The starting design was a 93-residue helical minibinder set against a bacterial corrinoid adenosyltransferase. All structures and binding outcomes described here were computed, not measured.

Target sequence: MRKGNERGLHLLHTGHGKGKTSAAMNMVYRHLVHEMPVAVVQFVKCTDEYPDGDRRMLLRLGESGFPVQVHTLGTGFSWNSTDEDADKAAARHAFEQAVGFLRDPEIKLVLLDEVHVAIYRGLIDEATVLEGLQQRHPETHVITTGRRAPESFIEAADLVTEMKLIKHHISQKIPAQKGIEF

Starting binder: MKEKVIKIMRRMLKLYEKMDSPDFDEEIKEVKKKLKKIFLNYDFGLTKKEKKRILRILDTPVDTEDQFFIPYWKIIKAFEKGYGKEFRDEVLE

Predicted starting complex, target first:
């Protein structure tokens, strides 16, 4: 690390308000402008019921030649509904993929989108994920997002941002809108 | 029945303010279970595909703000098919 104290950072976005994932996406785009490879792992299933504009945009960027890949949680809790063991297996598999990216010196940024919620729900073990973050390649940045971030992650992270909900348009009877929520 | 549905939907909206509380996950699960029973036992004029989508929504956990906000309006719209367009205003009044 001859450039002073440069190293891979753990950035953590949490809180009840909107902005946790969109702020992380901005850093993904900054990496891609510099042609620095990024891996995005999403711990919330993409379905027709919950359109994912971020996933769709990342796929288009990858198809256009940017060094980005996106992996979304496999078999869905949302349409299998009651199989908690399948959801746990899918979350563990997604994290095993993430560990591969975290240890790959070619990957400069790993985004673990909604991983805090997966831990809170008991889908994957908190200590196991934390160990994976701490054993990542020393120059690789990692962003973890989601409400209810574990205290151990907050203590370990280098930057912690809480998105505090102050006002929301749902209280004004305004429905979800394209480009804002999806 | 309509009045019961209105009360449930109003309760669901109030739970949004409590998303950070430790009770939220259990309370929202209870609300969604009540709504699921209503859609399983009563006909609101939904197609088979529409009913399957609503039931899938009601089985989805609320882990993110979007997983509350987007489904809330889809559920309102589903009830509007049975109760009419004024249903939304009655819930939000």
């Amino acid at each position: 690390m001859r450039k002073g104290n440069e190293r891979g950072l753990h950035l953590l976005h949490t809180g009840h308000g909107k902005g946790k994932t969109s702020a992380a996406m901005n850093m993904v785009y900054r990496h891609l402008v510099h042609e620095m490879p990024v891996a995005v792992v999403q711990f919330v299933k993409c379905t027709d019921e919950y359109p994912d504009g971020d996933r769709r945009m990342l796929l288009r960027l990858g198809e256009s030649g940017f060094p980005v890949q996106v992996h979304t949680l496999g078999t869905g809790f949302s349409w299998n509904s009651t199989d908690e063991d399948a959801d746990k297996a899918a979350a563990r598999h997604a994290f095993e993929q993430a560990v591969g990216f975290l240890r790959d010196p070619e990957i400069k940024l790993v985004l673990l989108d909604e991983v805090h919620v997966a831990i809170y729900r008991g889908l994957i073990d908190e200590a196991t994920v934390l160990e994976g973050l701490q054993q990542r390649h020393p120059e690789t940045h990692v962003i973890t997002t989601g409400r209810r971030a574990p205290e151990s992650f907050i203590e370990a992270a280098d930057l912690v941002t809480e998105m505090k909900l102050i006002k929301h348009h749902i209280s004004q009877k305004i429905p979800a809108q394209k480009g804002i929520e999806f | 029945m309509k009045e019961k549905v209105i009360k449930i939907m109003r309760r669901m909206l109030k739970l949004y303010e409590k998303m950070d509380s430790p009770d939220f996950d259990e309370e929202i699960k209870e609300v969604k279970k009540k709504l699921k029973k209503i859609f399983l036992n009563y006909d609101f004029g939904l197609t088979k595909k529409e009913k399957k989508r609503i039931l899938r929504i009601l089985d989805t956990p609320v882990d993110t703000e979007d997983q509350f906000f987007i489904p809330y309006w889809k559920i309102i719209k589903a009830f509007e098919k049975g109760y009419g367009k004024e249903f939304r205003d009655e819930v939000l009044e």

The binder's helix 4 laid F69, I70 and W73 against target residues between H168 and F182, while its E65 and D66 paired with target K18. Helices 1 and 5 reached target I170 and K173, respectively. Helix 3 ran past target E49, Y50 and R121, and the loop after helix 1 met target H16, R147 and R148. This design was the first incumbent, the running best from which each variant was made.

The first variant changed I to L at position 28 (helix 2) and K to Q at position 77 (helix 4), neither in steady contact with the target. The pair was predicted to be harmless but no improvement, so the incumbent stayed. The new residues also made no lasting contact, which probably explains the tie.

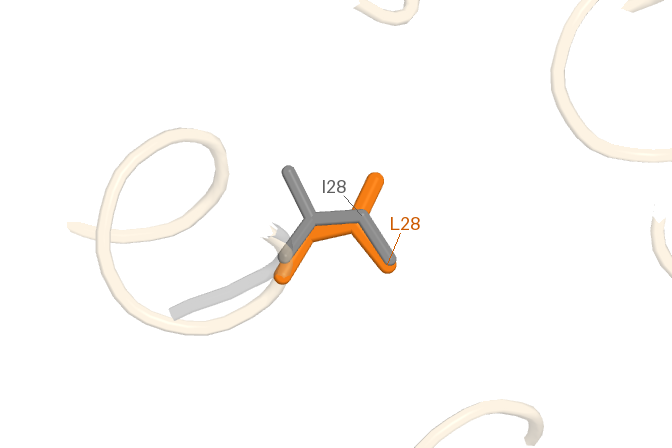
I to L at position 28, with no target residue near enough to draw; close-ups show old side chains in gray, new ones in orange and target residues in blue. Here and below, any dashes link polar atoms that lie close in one sampled model; the text follows the consensus of the predictions, so the two can differ.

Next came D to N at position 25 (helix 2) and R to K at position 56 (helix 3). The aspartate had bonded to target Y120 and R147, and the arginine had paired with target E49. The predicted effect was neutral, and neither was kept. Both replacements only grazed those partners, but new contacts, including binder K29 and K32 against target W79, may have compensated.

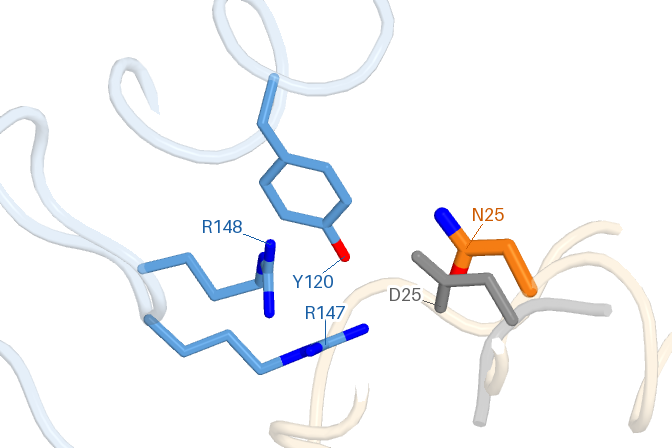
D to N at position 25, with target Y120, R147 and R148.

R to Q at position 56 removed that charge opposite target E49, while E to D at position 65 shortened a helix 4 residue bonded to target K18 and H168. Predicted to be harmless, the pair left the incumbent in place. Binder D65 kept both bonds and Q56 rested on target W79, suggesting that a shorter acid sufficed and the arginine was replaceable.

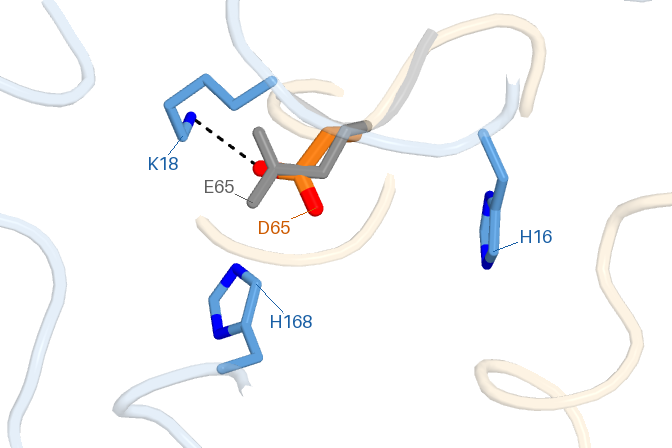
E to D at position 65, with target H16, K18 and H168.

F to Y at position 69 added a hydroxyl to the helix 4 ring nestled among target H168, H169, I170, P175, A176 and E181. This made no real predicted difference and was dropped. Tyrosine kept those neighbors and hydrogen-bonded to the backbone of target I174, a gain perhaps offset by salt bridges lost at target E49.

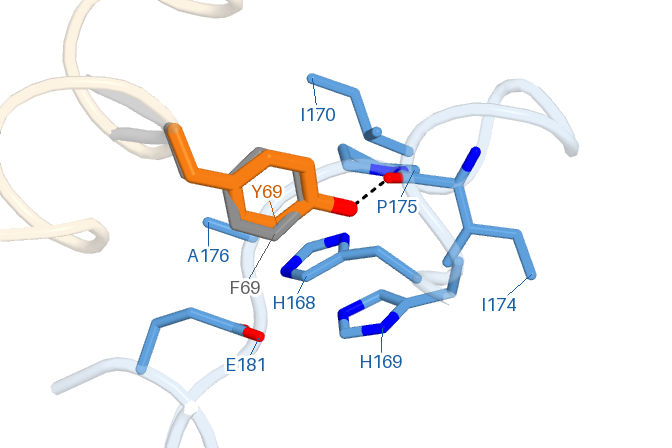
F to Y at position 69, with target H168 to I170, I174 to A176, and E181.

In helix 5, L to Y at position 92 replaced a leucine that leaned on target K173. The change was predicted to be helpful and entered the incumbent. Tyrosine lay against target S171 and K173 and hydrogen-bonded to the backbone of I170, while binder W73 gained a bond to the backbone of target I174. The longer, hydroxyl-tipped side chain probably secured an edge that leucine could not reach.

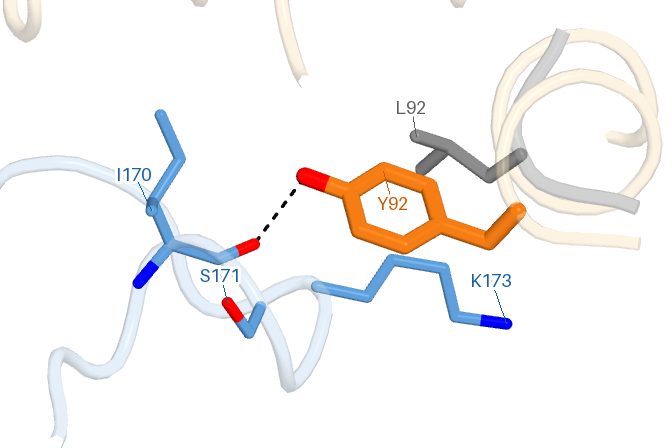
L to Y at position 92, with target I170, S171 and K173.

S to D at position 21 altered a loop residue whose backbone bonded to target R148. The prediction was essentially unchanged, and serine stayed. Aspartate made the same bond, as might be expected of a main-chain contact.

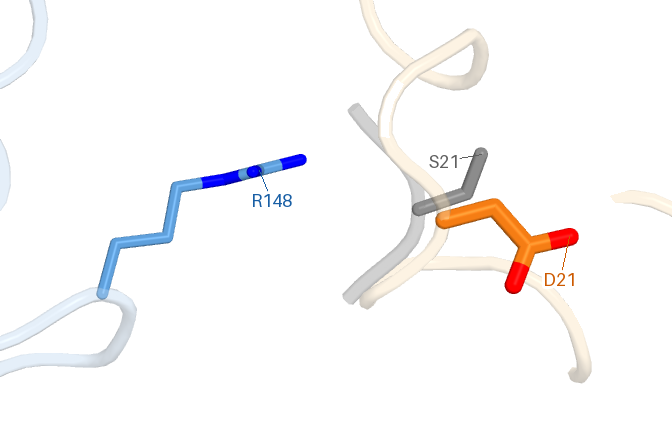
S to D at position 21, with target R148.

In helix 1, Y to Q at position 16 removed a ring that touched target L165, H168 and I170 and hydrogen-bonded to H168. It was predicted to be harmless, though not adopted. Glutamine lost the bond and the L165 contact but still met H168 and I170, which may have been enough.

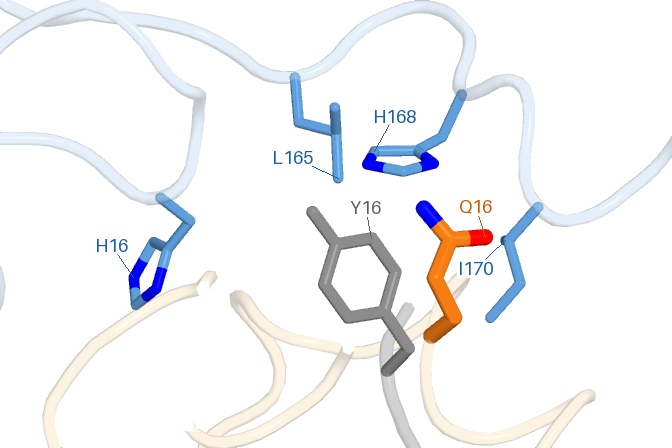
Y to Q at position 16, with target H16, L165, H168 and I170.

F to L at position 44 changed a binder loop residue with no stable target partner. With a neutral prediction, the incumbent stood. Leucine likewise stayed off the interface, the likely reason it mattered so little.

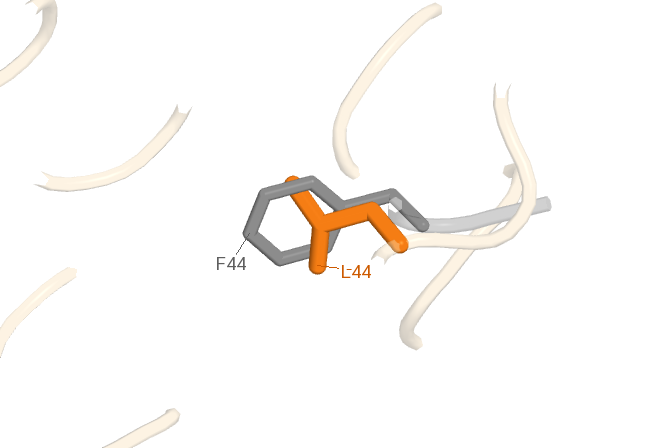
F to L at position 44, with no target residue close enough to show.

M to F at position 19 replaced a loop residue that lay against target H16 and R147 and made backbone bonds to R147 and R148. The change was predicted to be harmless and was not carried forward. The ring preserved the packing without those bonds, suggesting that they were dispensable here.

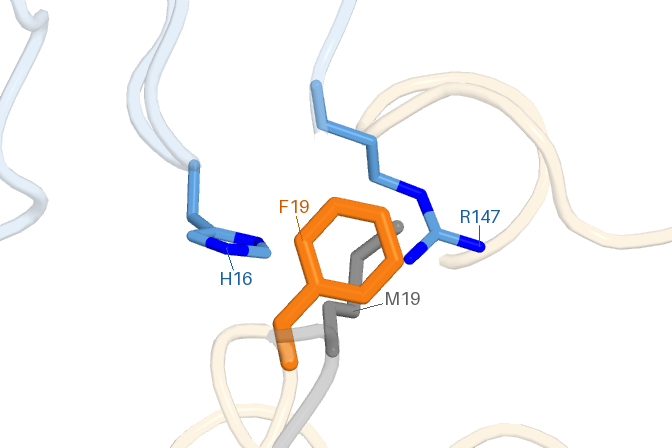
M to F at position 19, with target H16 and R147.

Another variant combined E to K at position 17 (helix 1) with Q to H at position 67 (helix 4). The glutamate had brushed target S171, and the glutamine had rested on target Y50. Together they were predicted to be helpful, and both were kept. Binder H67 stayed on that tyrosine, K17 had no steady partner, and W73 gained contact with target A176. Ring-to-ring packing or the charge reversal might have contributed, but neither change was tested alone.

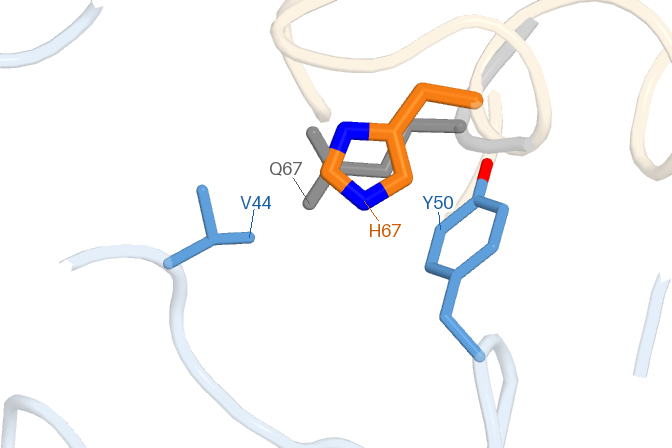
Q to H at position 67, with target V44 and Y50.

P to L at position 61 (helix 3) came with P to G at position 71 (helix 4). The first proline now only skimmed target R121, while the second sat against target Y50. This variant became the incumbent, its changes predicted to be helpful. Both new residues merely grazed Y50, although binder Y16 gained hydrogen bonds to target H16 and H168. The local contacts did not explain the gain; removing one or both prolines may have let the helices settle differently.

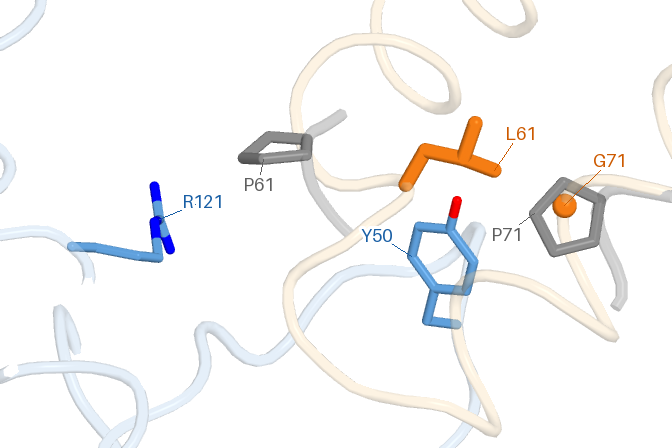
P to G at position 71 and P to L at position 61, with target Y50 and R121.

L to I at position 13 reshaped a helix 1 side chain resting on target I170. The prediction marked it as helpful, and it was carried forward. Isoleucine kept the same partner, and binder Y92 additionally reached target Q172. Branching nearer the backbone may have improved the fit, though the contacts gave little evidence.

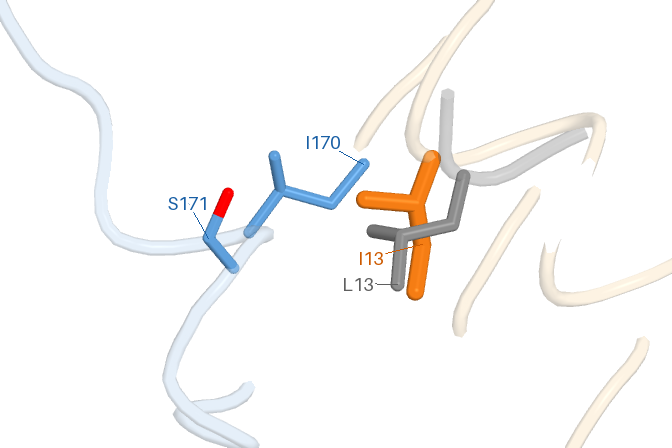
L to I at position 13, with target I170 and S171.

R to L at position 56 removed the helix 3 arginine paired with target E49, and I to V at position 70 trimmed a helix 4 residue touching target Y50, E181 and F182. The combination was predicted to be harmless and was set aside. Leucine found target T47, while valine kept Y50 and F182 and exchanged E181 for A176. A smaller hydrophobic group apparently sufficed at position 70.

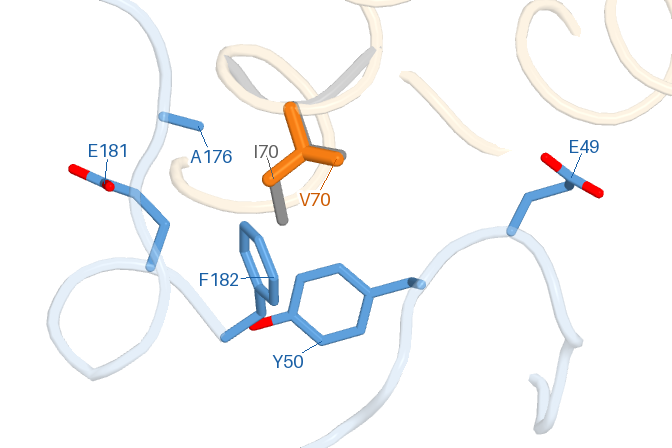
I to V at position 70, with target Y50, A176, E181 and F182.

F to A at position 69 was paired with Y to L at position 92. The helix 4 phenylalanine had occupied the site around target H168, I170 and P175, and the helix 5 tyrosine had spanned target I170 to K173. The pair was predicted to be severely harmful and was discarded. Alanine retained only target E181, and leucine only K173. Losing both rings probably loosened the hold on this segment. Leucine had already fared worse than tyrosine at position 92, so the alanine could not take all the blame.

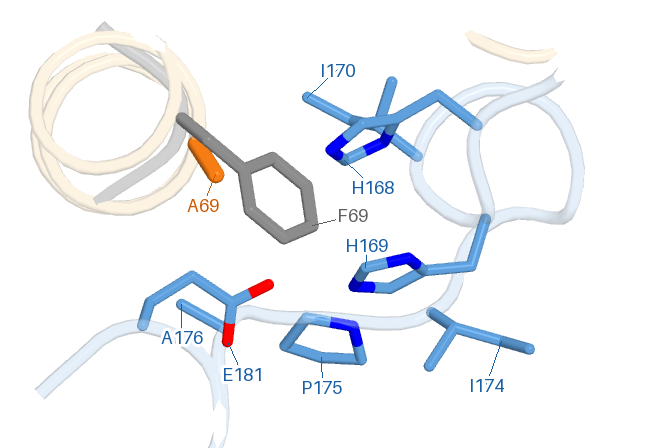
F to A at position 69, with target H168 to I170, I174 to A176, and E181.

D to T at position 59 changed a helix 3 residue in glancing contact with target T82. The predicted effect was neutral, leaving the incumbent as it was. Threonine had no persistent partner, consistent with a peripheral position.

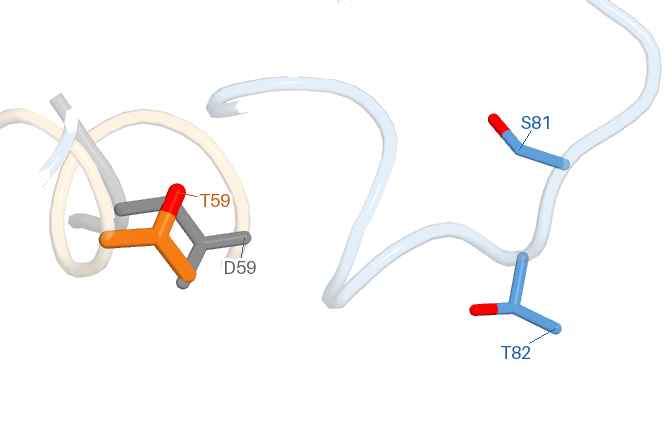
D to T at position 59, with target S81 and T82.

The best design carried I13, K17, L61, H67, G71 and Y92, and was predicted to bind far better than the starting one.

Final binder: MKEKVIKIMRRMIKLYKKMDSPDFDEEIKEVKKKLKKIFLNYDFGLTKKEKKRILRILDTLVDTEDHFFIGYWKIIKAFEKGYGKEFRDEVYE

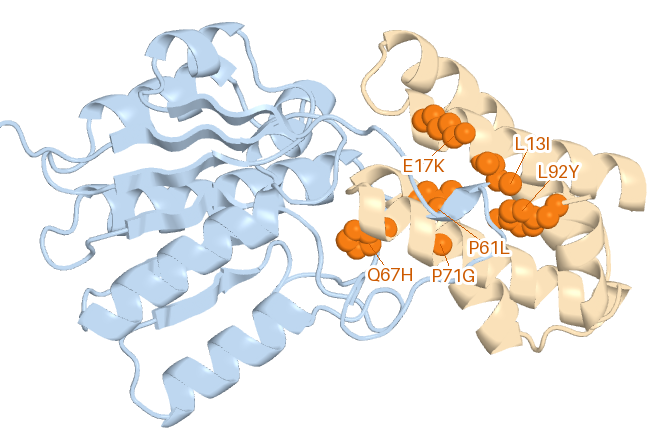
The final complex, with the target in pale blue, the binder in pale orange and side chains that differ from the start as orange spheres.

Overall, the predictions favored a binder that covered the target's H168 to F182 segment with large side chains: phenylalanine or tyrosine at binder position 69, and tyrosine at 92 to reach the target backbone. Isoleucine was preferred to leucine at 13, and either isoleucine or valine served at 70. Near target Y50, the favored binder had H67, introduced with K17, and the pair L61 and G71 in place of prolines.

The final model also set binder W73 against target P175, and the acids D63, E65 and D66 against target R121, K20 and K18, although that ring and those charges were never removed. Binder positions 16, 19, 21, 25 and 56 tolerated the replacements tried, and changes away from the interface offered nothing evident. What the predictions most clearly disfavored was shrinking the aromatic side chains at 69 and 92 together.